Target: the ParE toxin of a parDE type II toxin-antitoxin system, from an unclassified Butyrivibrio.

Target sequence: MNVFEVKATTQAEEQIREIAYHISVTLQAPDAAAAMLDDLDEAFETISKNPERQFLVEEEPWHSEGVRKIKVKNYLVYFWIDIEHAAVQVTGVCYAKRDQKKFLSKMDLH

Starting binder, a nanobody, numbered straight along the chain: QVQLVESGGGLVQPGGSLRLSCVASGFTYGLGNSNWFRQAPGKEREFVAGVWELVNLTYYADSVKGRFTVSRDDAKNTVYLQMNSLKPEDTGVYYCKRRYSPGGGILWGQGTQVTVSS

Predicted starting complex, target first:
């Protein structure tokens, strides 16, 4: 069974930091932030092991570029598979009810 | 098998410092959310501090912010909690929590006692 290294773009890292900060500080719920990060850990393990089983994003050009998504409770994680380096590049993390087309239009792939 | 072992607790005067360690064994990788919780007698367990290793994100309960620092040493598979300016309110059993397996396993340590008293 192949296990892929999970990496994140600088943009995705900052999105995760912003979500965690919002929950922990703005909403004054650091235990809920910890729980959300536990959920992301589980999702990252899933895509580390079975990245190709996650649905491709339907919208172009991301579909053709191989961008995939996985839903984590109230969040979506976007990524693509770097087969050559046995890695998964996480490119975006956002609240699932957000306008996904607008989010995708600003997403860095690298 | 898999376990977390906390150490470094003890009796300390107000204003003192302690450094707790949480050593993981039986696994070498979780994508990386590690937390410290504490529990005083007769109270519910409460979140203290966390670190998420992928992005080196640290986050803290308001009651400890500025006094406690979480860090890690990935080579030793260890997460630390540096506790400075300790207060009697910090007294309790400190637990670390970490994911240990694919598919959602969460592991708690047995805890280490911290007592802040004159």
């Amino acid at each position: 069974m192949n296990v892929f290294e999970v990496k994140a773009t600088t943009q995705a890292e900052e999105q995760i930091r912003e979500i965690a900060y919002h929950i922990s500080v703005t909403l004054q719920a650091p235990d809920a932030a910890a729980a959300m990060l536990d959920d992301l850990d589980e999702a990252f393990e899933t895509i580390s092991k079975n990245p190709e089983r996650q649905f491709l994003v339907e919208e172009e050009p991301w579909h053709s570029e191989g961008v995939r998504k996985i839903k984590v409770k109230n969040y979506l994680v976007y990524f693509w598979i770097d087969i050559e380096h046995a890695a998964v590049q996480v490119t975006g993390v956002c609240y699932a009810k957000r306008d996904q087309k607008k989010f995708l239009s600003k997403m860095d792939l690298h | 098998q898999v376990q977390l072992v906390e150490s470094g607790g003890g009796l300390v005067q107000p204003g003192g410092s302690l450094r707790l360690s949480c050593v993981a064994s039986g696994f070498t990788y979780g994508l990386g959310n590690s937390n410290w919780f504490r529990q005083a007698p007769g109270k519910e367990r409460e979140f203290v501090a966390g670190v998420w290793e992928l992005v080196n994100l640290t986050y803290y309960a308001d009651s400890v912010k500025g006094r406690f620092t979480v860090s890690r040493d990935d080579a030793k598979n260890t997460v630390y909690l540096q506790m400075n300016s300790l207060k009697p309110e910090d007294t309790g059993v400190y637990y670390c929590k970490r994911r240990y397996s694919p598919g959602g396993g969460i592991l708690w340590g047995q805890g280490t006692q911290v007592t802040v008293s004159s």

Every structure and every binding outcome below is computed, not measured, and any of them may be mistaken.

## L31V, L54I and G104L

Might the L31V, L54I, G104L variant be expected to bind the target more poorly than the starting design?

Result: Yes, much poorer binding is predicted, so the starting design remains the running best.

Leu31 in CDR1 rests against the target's Val6, and Leu54 in CDR2 against the target's Phe44. Gly104 in CDR3 only grazes the target's Glu42. All three substitutions keep or add greasy character, yet the model finds no placement of the variant that it trusts, so there are no new contacts to read. The drop can't be assigned to any one of the three, and the old contacts alone don't explain it.

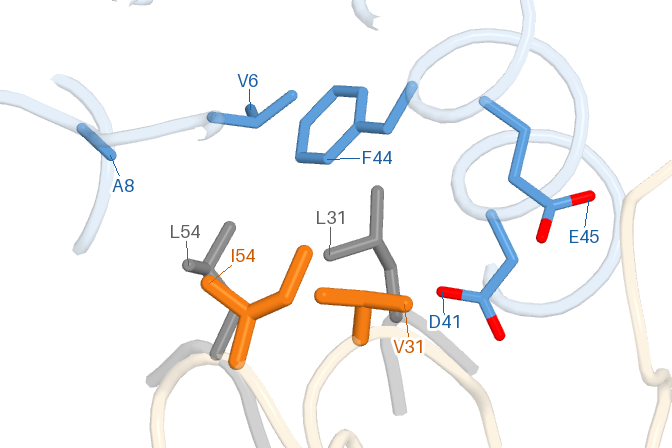
L31V and L54I (orange) laid over the earlier design's pose, with the old side chains in gray and target residues Val6, Ala8, Asp41, Phe44 and Glu45 in blue. Only one of the repeated predictions is pictured each time, with dashes for its possible hydrogen bonds; the text follows the consensus of the predictions, so the two can differ.

## N35V and W52N

May I ask you to tell me whether the N35V, W52N variant binds the target less or more avidly than the running best?

Result: Far less avidly, by prediction. The running best is unchanged.

Trp52 in CDR2 lies across the target's Ile16, Leu37, Leu40, Asp41 and Phe44, and also hydrogen-bonds to Asp41. Asn35 in CDR1 has only slight contact with the target's Ala34 and Asp38. The variant gets no dependable placement on the target. A likely reason is that asparagine, small and polar, can't replace the broad aromatic surface of Trp52, though N35V came along and its share is unknown.

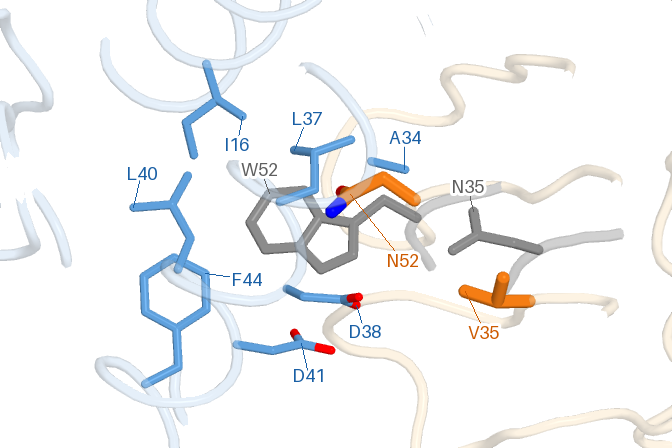
W52N and N35V, shown with target residues Ile16, Ala34, Leu37, Asp38, Leu40, Asp41 and Phe44.

## V55L, N56Y and G103D

Is binding to the target preserved, improved, or reduced following V55L, N56Y and G103D?

Result: Improved, according to the prediction. This variant becomes the running best.

Val55 in CDR2 sits against the target's Glu13 and Arg17, and its backbone hydrogen-bonds to Arg17. Leu55 keeps that backbone bond and now packs against Glu13 and Ile16. The longer greasy side chain probably suits Ile16. Residue 56, also in CDR2, has only a light touch on Arg17 either way, while Asp103 in CDR3 gives up Gly103's faint contacts with Glu42 and Glu45. The three substitutions were made together, so the gain belongs to the set.

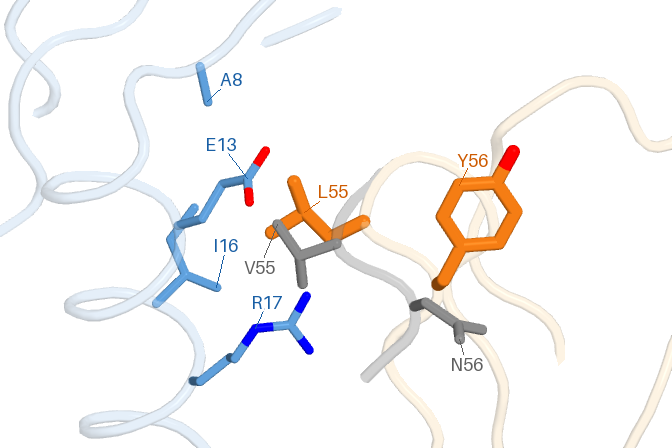
V55L and N56Y beside target residues Ala8, Glu13, Ile16 and Arg17.

## L54F and Y56N

I would appreciate it if you could let me know whether the L54F, Y56N variant tends to improve or spoil binding to the target.

Result: It is predicted to improve it, and it is carried forward as the running best.

Leu54 in CDR2 meets only the target's Phe44. Phe54 keeps that contact and adds Val6, Lys7 and Ala8, so the larger aromatic ring plausibly covers more of this greasy patch. Y56N restores the starting Asn56 and ends the light touch on Arg17. Elsewhere, the binder's Trp52 gains a hydrogen bond to the backbone of the target's Leu37, and Leu57 shifts from Leu37 towards Arg17 and Ala20. Arg99 no longer packs on Asp41. The two substitutions aren't separated here.

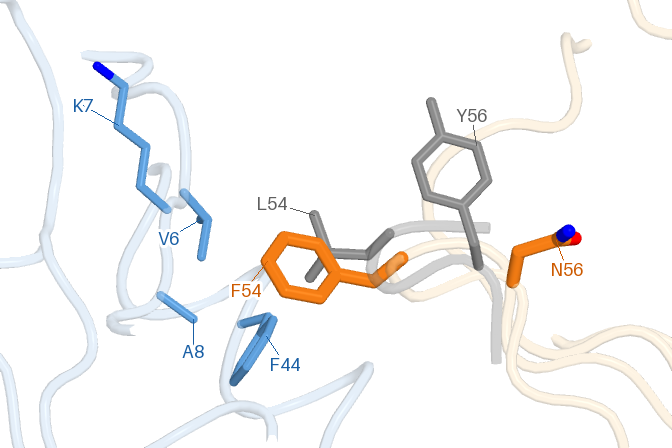
L54F and Y56N against target residues Val6, Lys7, Ala8 and Phe44.

## G32F and F54L

Might the G32F, F54L variant be expected to bind the target more poorly than the running best?

Result: Yes, poorer binding is predicted. The running best keeps Gly32 and Phe54.

With F54L, the contacts at position 54 shrink from the target's Val6, Lys7, Ala8 and Phe44 to Phe44 alone. In CDR1, Gly32's backbone hydrogen bond to the target's Asp41 gives way to packing by Phe32 on the same residue. Trp52 also loses its hydrogen bond to the backbone of Leu37, while Asn33 gains packing there. The smaller leucine probably covers less of the greasy patch, but G32F may share the blame.

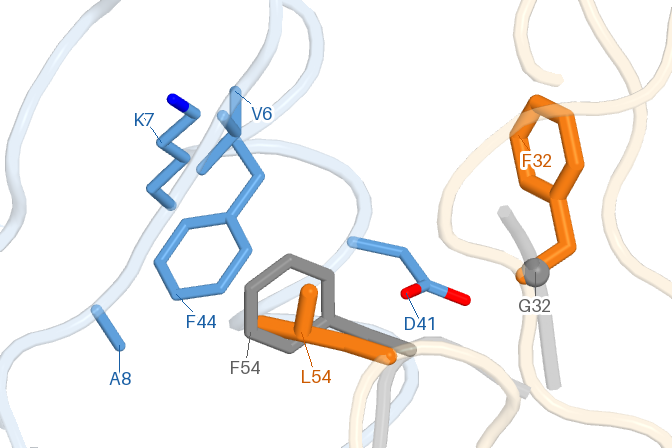
F54L and G32F, with target residues Val6, Lys7, Ala8, Asp41 and Phe44.

## Y59F and S101H

May I ask whether the Y59F, S101H variant binds the target less or more avidly than the running best?

Result: Far less avidly, by prediction, and it is not kept.

Tyr59 in CDR2 packs on the target's Ala34 and Leu37. Phe59 still packs, now on Ser24, Ala33 and Leu37. In CDR3, Ser101 only skims Glu45 and Lys49, whereas His101 packs on Asp41 and Glu45. Those direct contacts look no poorer. The losses are elsewhere: the binder's Phe47 leaves Pro30, Leu55's backbone loses its hydrogen bond to Arg17, and Leu57 leaves Ala20. The contacts don't show which substitution causes this, or why the predicted drop is so large.

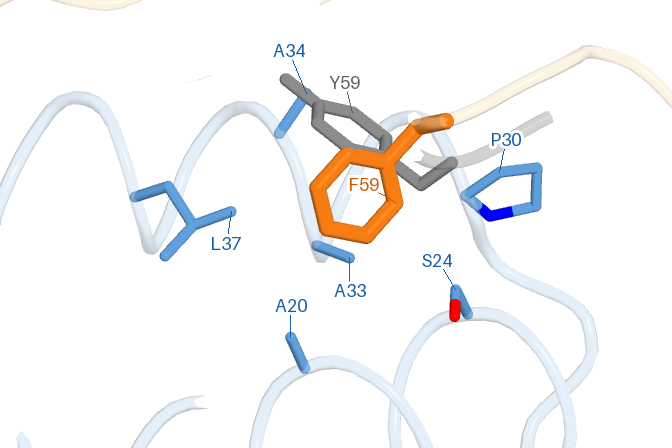
Y59F near target residues Ala20, Ser24, Pro30, Ala33, Ala34 and Leu37.

## R99N and D103G

Is binding to the target preserved, improved, or reduced following R99N and D103G?

Result: Improved, according to the prediction. This variant is the new running best.

Arg99 in CDR3 packs on the target's Glu42 and forms a salt bridge with Glu45. Asn99 gives up both and instead hydrogen-bonds to the target's Asp38 and Asp41, packing on Asp38 as well. A short polar side chain seems to serve here even without the charge pair. D103G restores the starting Gly103, and neither residue makes a lasting contact at that position. Trp52 also gains packing on Asp41. The contacts point towards R99N, but the pair was tried only together.

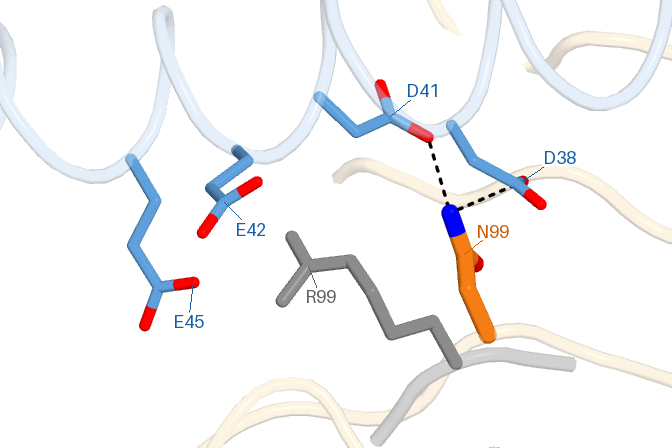
R99N with target residues Asp38, Asp41, Glu42 and Glu45.

## G32L, W52Y and S101E

I would appreciate it if you could let me know whether the G32L, W52Y, S101E variant tends to improve or spoil binding to the target.

Result: It is predicted to spoil it badly. The running best stands.

Trp52 packs on the target's Ile16, Leu37, Leu40, Asp41 and Phe44. Tyr52 keeps only Leu37 and Asp41, along with the hydrogen bond to Asp41, and loses the bond to Leu37's backbone. The smaller ring probably leaves greasy surface uncovered. In CDR3, Ser101's hydrogen bond to Glu45 disappears with S101E, while Leu32 in CDR1 packs on Asp41, which Gly32 only brushes. Three substitutions share this result.

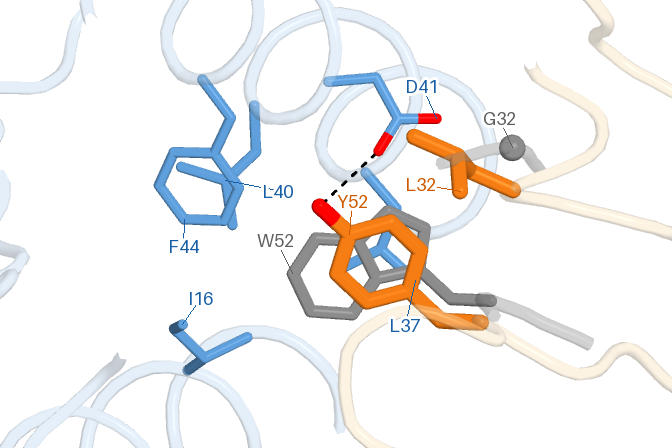
W52Y and G32L around target residues Ile16, Leu37, Leu40, Asp41 and Phe44.

## G32I and N33A

Might the G32I, N33A variant be expected to bind the target more poorly than the running best?

Result: Yes, far poorer binding is predicted, and the running best is retained.

Asn33 in CDR1 is a polar anchor. Its side chain hydrogen-bonds to the target's Asp38 and to the backbone of Ala34, and its own backbone bonds to Asp41. Alanine has no polar side chain to make the first two bonds, which is a plausible reason for the drop. The model can't place this variant reliably, however, and G32I changes the neighboring residue, so N33A can't be held solely responsible.

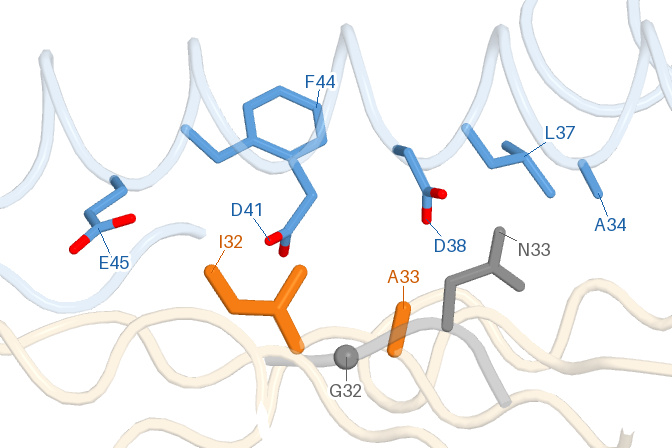
N33A and G32I, drawn with target residues Ala34, Leu37, Asp38, Asp41, Phe44 and Glu45.

## N33Q and N99A

May I ask whether the N33Q, N99A variant binds the target less or more avidly than the running best?

Result: Far less avidly, by prediction. Asn33 and Asn99 both stay.

Gln33 keeps the side-chain hydrogen bonds to Asp38 and to the backbone of Ala34, and adds packing on both residues, but the backbone bond to Asp41 is gone. In CDR3, Asn99's hydrogen bonds to Asp38 and Asp41 vanish, leaving Ala99 with a glancing contact on Asp38. Losing polar partners for two acidic target residues probably hurts, though the cost can't be divided between the two positions.

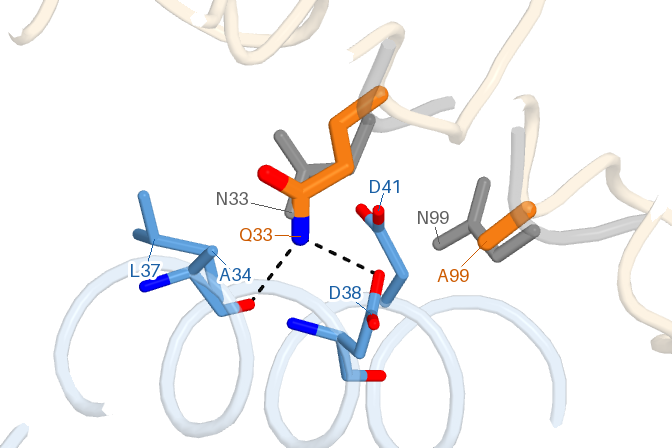
N33Q and N99A facing target residues Ala34, Leu37, Asp38 and Asp41.

## G32E and L55E

Is binding to the target preserved, improved, or reduced following G32E and L55E?

Result: Sharply reduced, according to the prediction. The running best does not change.

Leu55 packs on the target's Glu13, Ile16 and Arg17, with its backbone hydrogen-bonded to Arg17. Glu55 instead brings a negative charge close to Glu13, also negative, and the whole binder shifts on the target. Repulsion between like charges is a likely contributor. Residue 32 scarcely meets Asp41 before or after, but G32E adds another negative charge near that acidic residue, so its part remains open.

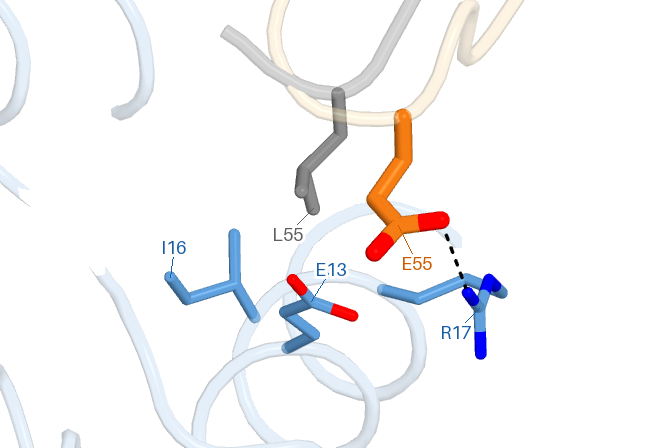
L55E beside target residues Glu13, Ile16 and Arg17.

## Y59H and S101A

I would appreciate it if you could let me know whether the Y59H, S101A variant tends to improve or spoil binding to the target.

Result: It is predicted to spoil it severely, and it is set aside.

Tyr59 packs on the target's Ala33, Ala34 and Leu37, while His59 reaches only Ala34. Ala101 also lacks the hydrogen bond that Ser101 makes to Glu45, and Leu55's backbone loses its bond to Arg17. Histidine's smaller, more polar ring probably suits the greasy surface less well, but S101A removes a contact of its own.

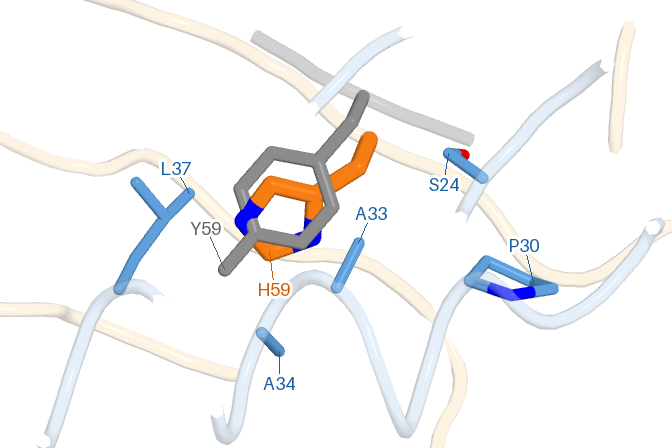
Y59H near target residues Ser24, Pro30, Ala33, Ala34 and Leu37.

## G32A and Y59E

Might the G32A, Y59E variant be expected to bind the target more poorly than the running best?

Result: Yes, far poorer binding is predicted. Gly32 and Tyr59 remain in the running best.

Glu59 packs only on Ala34, giving up Tyr59's contacts with the target's Ala33 and Leu37. The binder moves from its earlier position, and Phe47 leaves Pro30. A charged side chain is probably a poor match for this mostly greasy surface. Gly32's faint contact with Asp41 also disappears in Ala32, and the effect of that change isn't isolated.

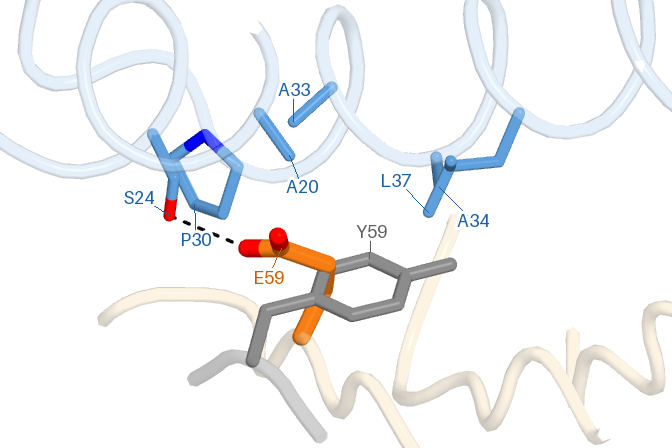
Y59E with target residues Ala20, Ser24, Pro30, Ala33, Ala34 and Leu37.

## G32M and L55F

May I ask whether the G32M, L55F variant binds the target less or more avidly than the running best?

Result: Far less avidly, by prediction, so the running best is untouched.

Phe55 packs on the target's Ala8, Glu13 and Ile16 and keeps the backbone hydrogen bond to Arg17. It gains Ala8 but loses packing on Arg17. Met32, like Gly32, hardly meets Asp41. These modest changes don't account for so large a predicted drop, and either substitution could be behind it.

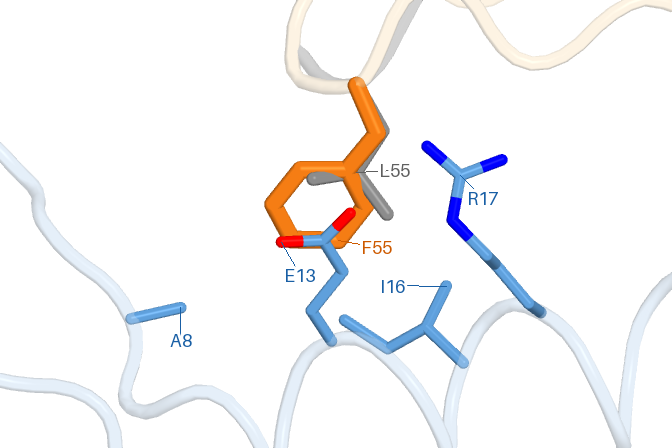
L55F against target residues Ala8, Glu13, Ile16 and Arg17.

## F54Y and S101E

Is binding to the target preserved, improved, or reduced following F54Y and S101E?

Result: Greatly reduced, according to the prediction. Phe54 and Ser101 are kept.

Tyr54 still packs on the target's Val6 and Phe44 but loses Lys7 and Ala8. The added hydroxyl makes the ring more polar, which may suit this patch less well. In CDR3, S101E again loses the hydrogen bond to Glu45 and places a negative charge in an acidic neighborhood. Both changes could contribute.

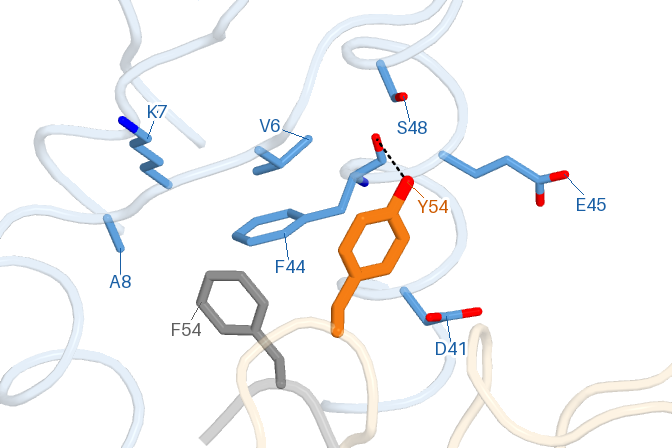
F54Y among target residues Val6, Lys7, Ala8, Asp41, Phe44, Glu45 and Ser48.

## L31F, L55F and S101K

I would appreciate it if you could let me know whether the L31F, L55F, S101K variant tends to improve or spoil binding to the target.

Result: It is predicted to spoil it badly, and the running best stays in place.

Leu31 packs on the target's Phe44, but Phe31 only brushes Asp41. Phe55 packs on Ala8, Glu13 and Ile16, this time without the backbone bond to Arg17. Lys101 has the opposite charge to Glu45, yet barely meets it, and Ser101's hydrogen bond is lost. Contacts weaken at all three positions, so no single cause stands out.

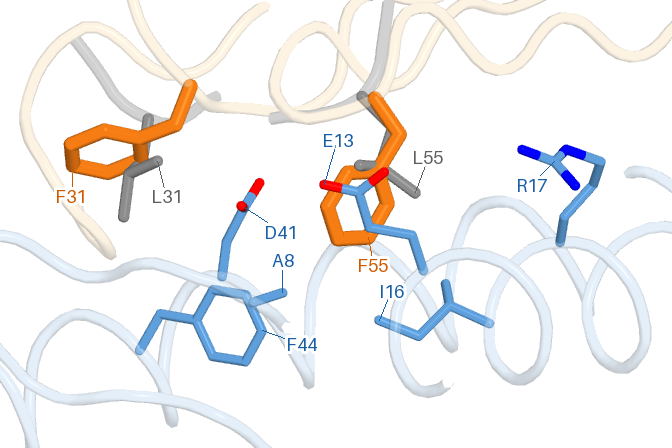
L55F and L31F with target residues Ala8, Glu13, Ile16, Arg17, Asp41 and Phe44.

## The overall best

The best design carries L54F, V55L and R99N relative to the start, and its predicted binding is far better.

Its sequence: QVQLVESGGGLVQPGGSLRLSCVASGFTYGLGNSNWFRQAPGKEREFVAGVWEFLNLTYYADSVKGRFTVSRDDAKNTVYLQMNSLKPEDTGVYYCKRNYSPGGGILWGQGTQVTVSS

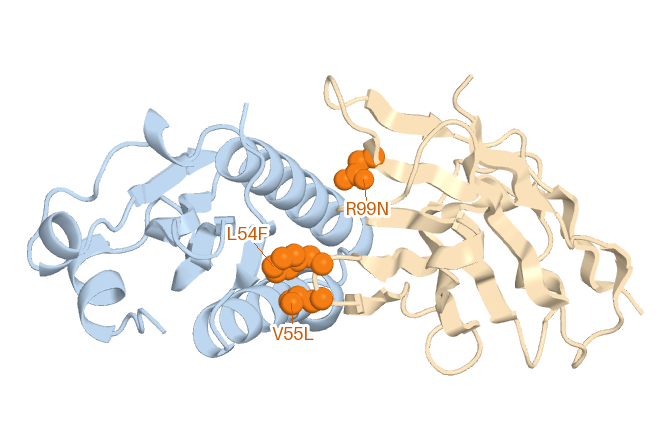
The whole complex, with the target in pale blue, the binder in pale orange, and Phe54, Leu55 and Asn99 as orange spheres.

## What this target wants from a binder

The predictions favor a greasy CDR2 flanked by short polar side chains. Position 52 wants tryptophan, spread over Ile16, Leu37, Leu40, Asp41 and Phe44; asparagine and tyrosine both sit in much weaker variants. Position 54 favors phenylalanine against Val6, Lys7, Ala8 and Phe44, with leucine, isoleucine and tyrosine all in weaker company. Position 55 favors leucine near Glu13, Ile16 and Arg17. Glutamate brings like charge there, and phenylalanine fares badly in both its trials for reasons the contacts leave unclear. Tyrosine looks best at 59, beside Ala33, Ala34 and Leu37.

Around the acidic residues Asp38 and Asp41, asparagine is favored at 33 and 99. Lys97 also forms a salt bridge with Asp38 in the best design, though it was never varied. Serine at 101 can hydrogen-bond to Glu45, and none of its replacements appears in an improved variant.

Gly32 and Leu31 are best left alone for now. Every variant that changes either is predicted to be weaker, but always alongside other substitutions. Positions 56 and 103 changed and changed back within improved variants, so they offer no clear preference. Above all, the predictions warn against shrinking the aromatic surface of CDR2, placing negative charge near Glu13 or Glu45, and giving up the polar contacts to Asp38 and Asp41.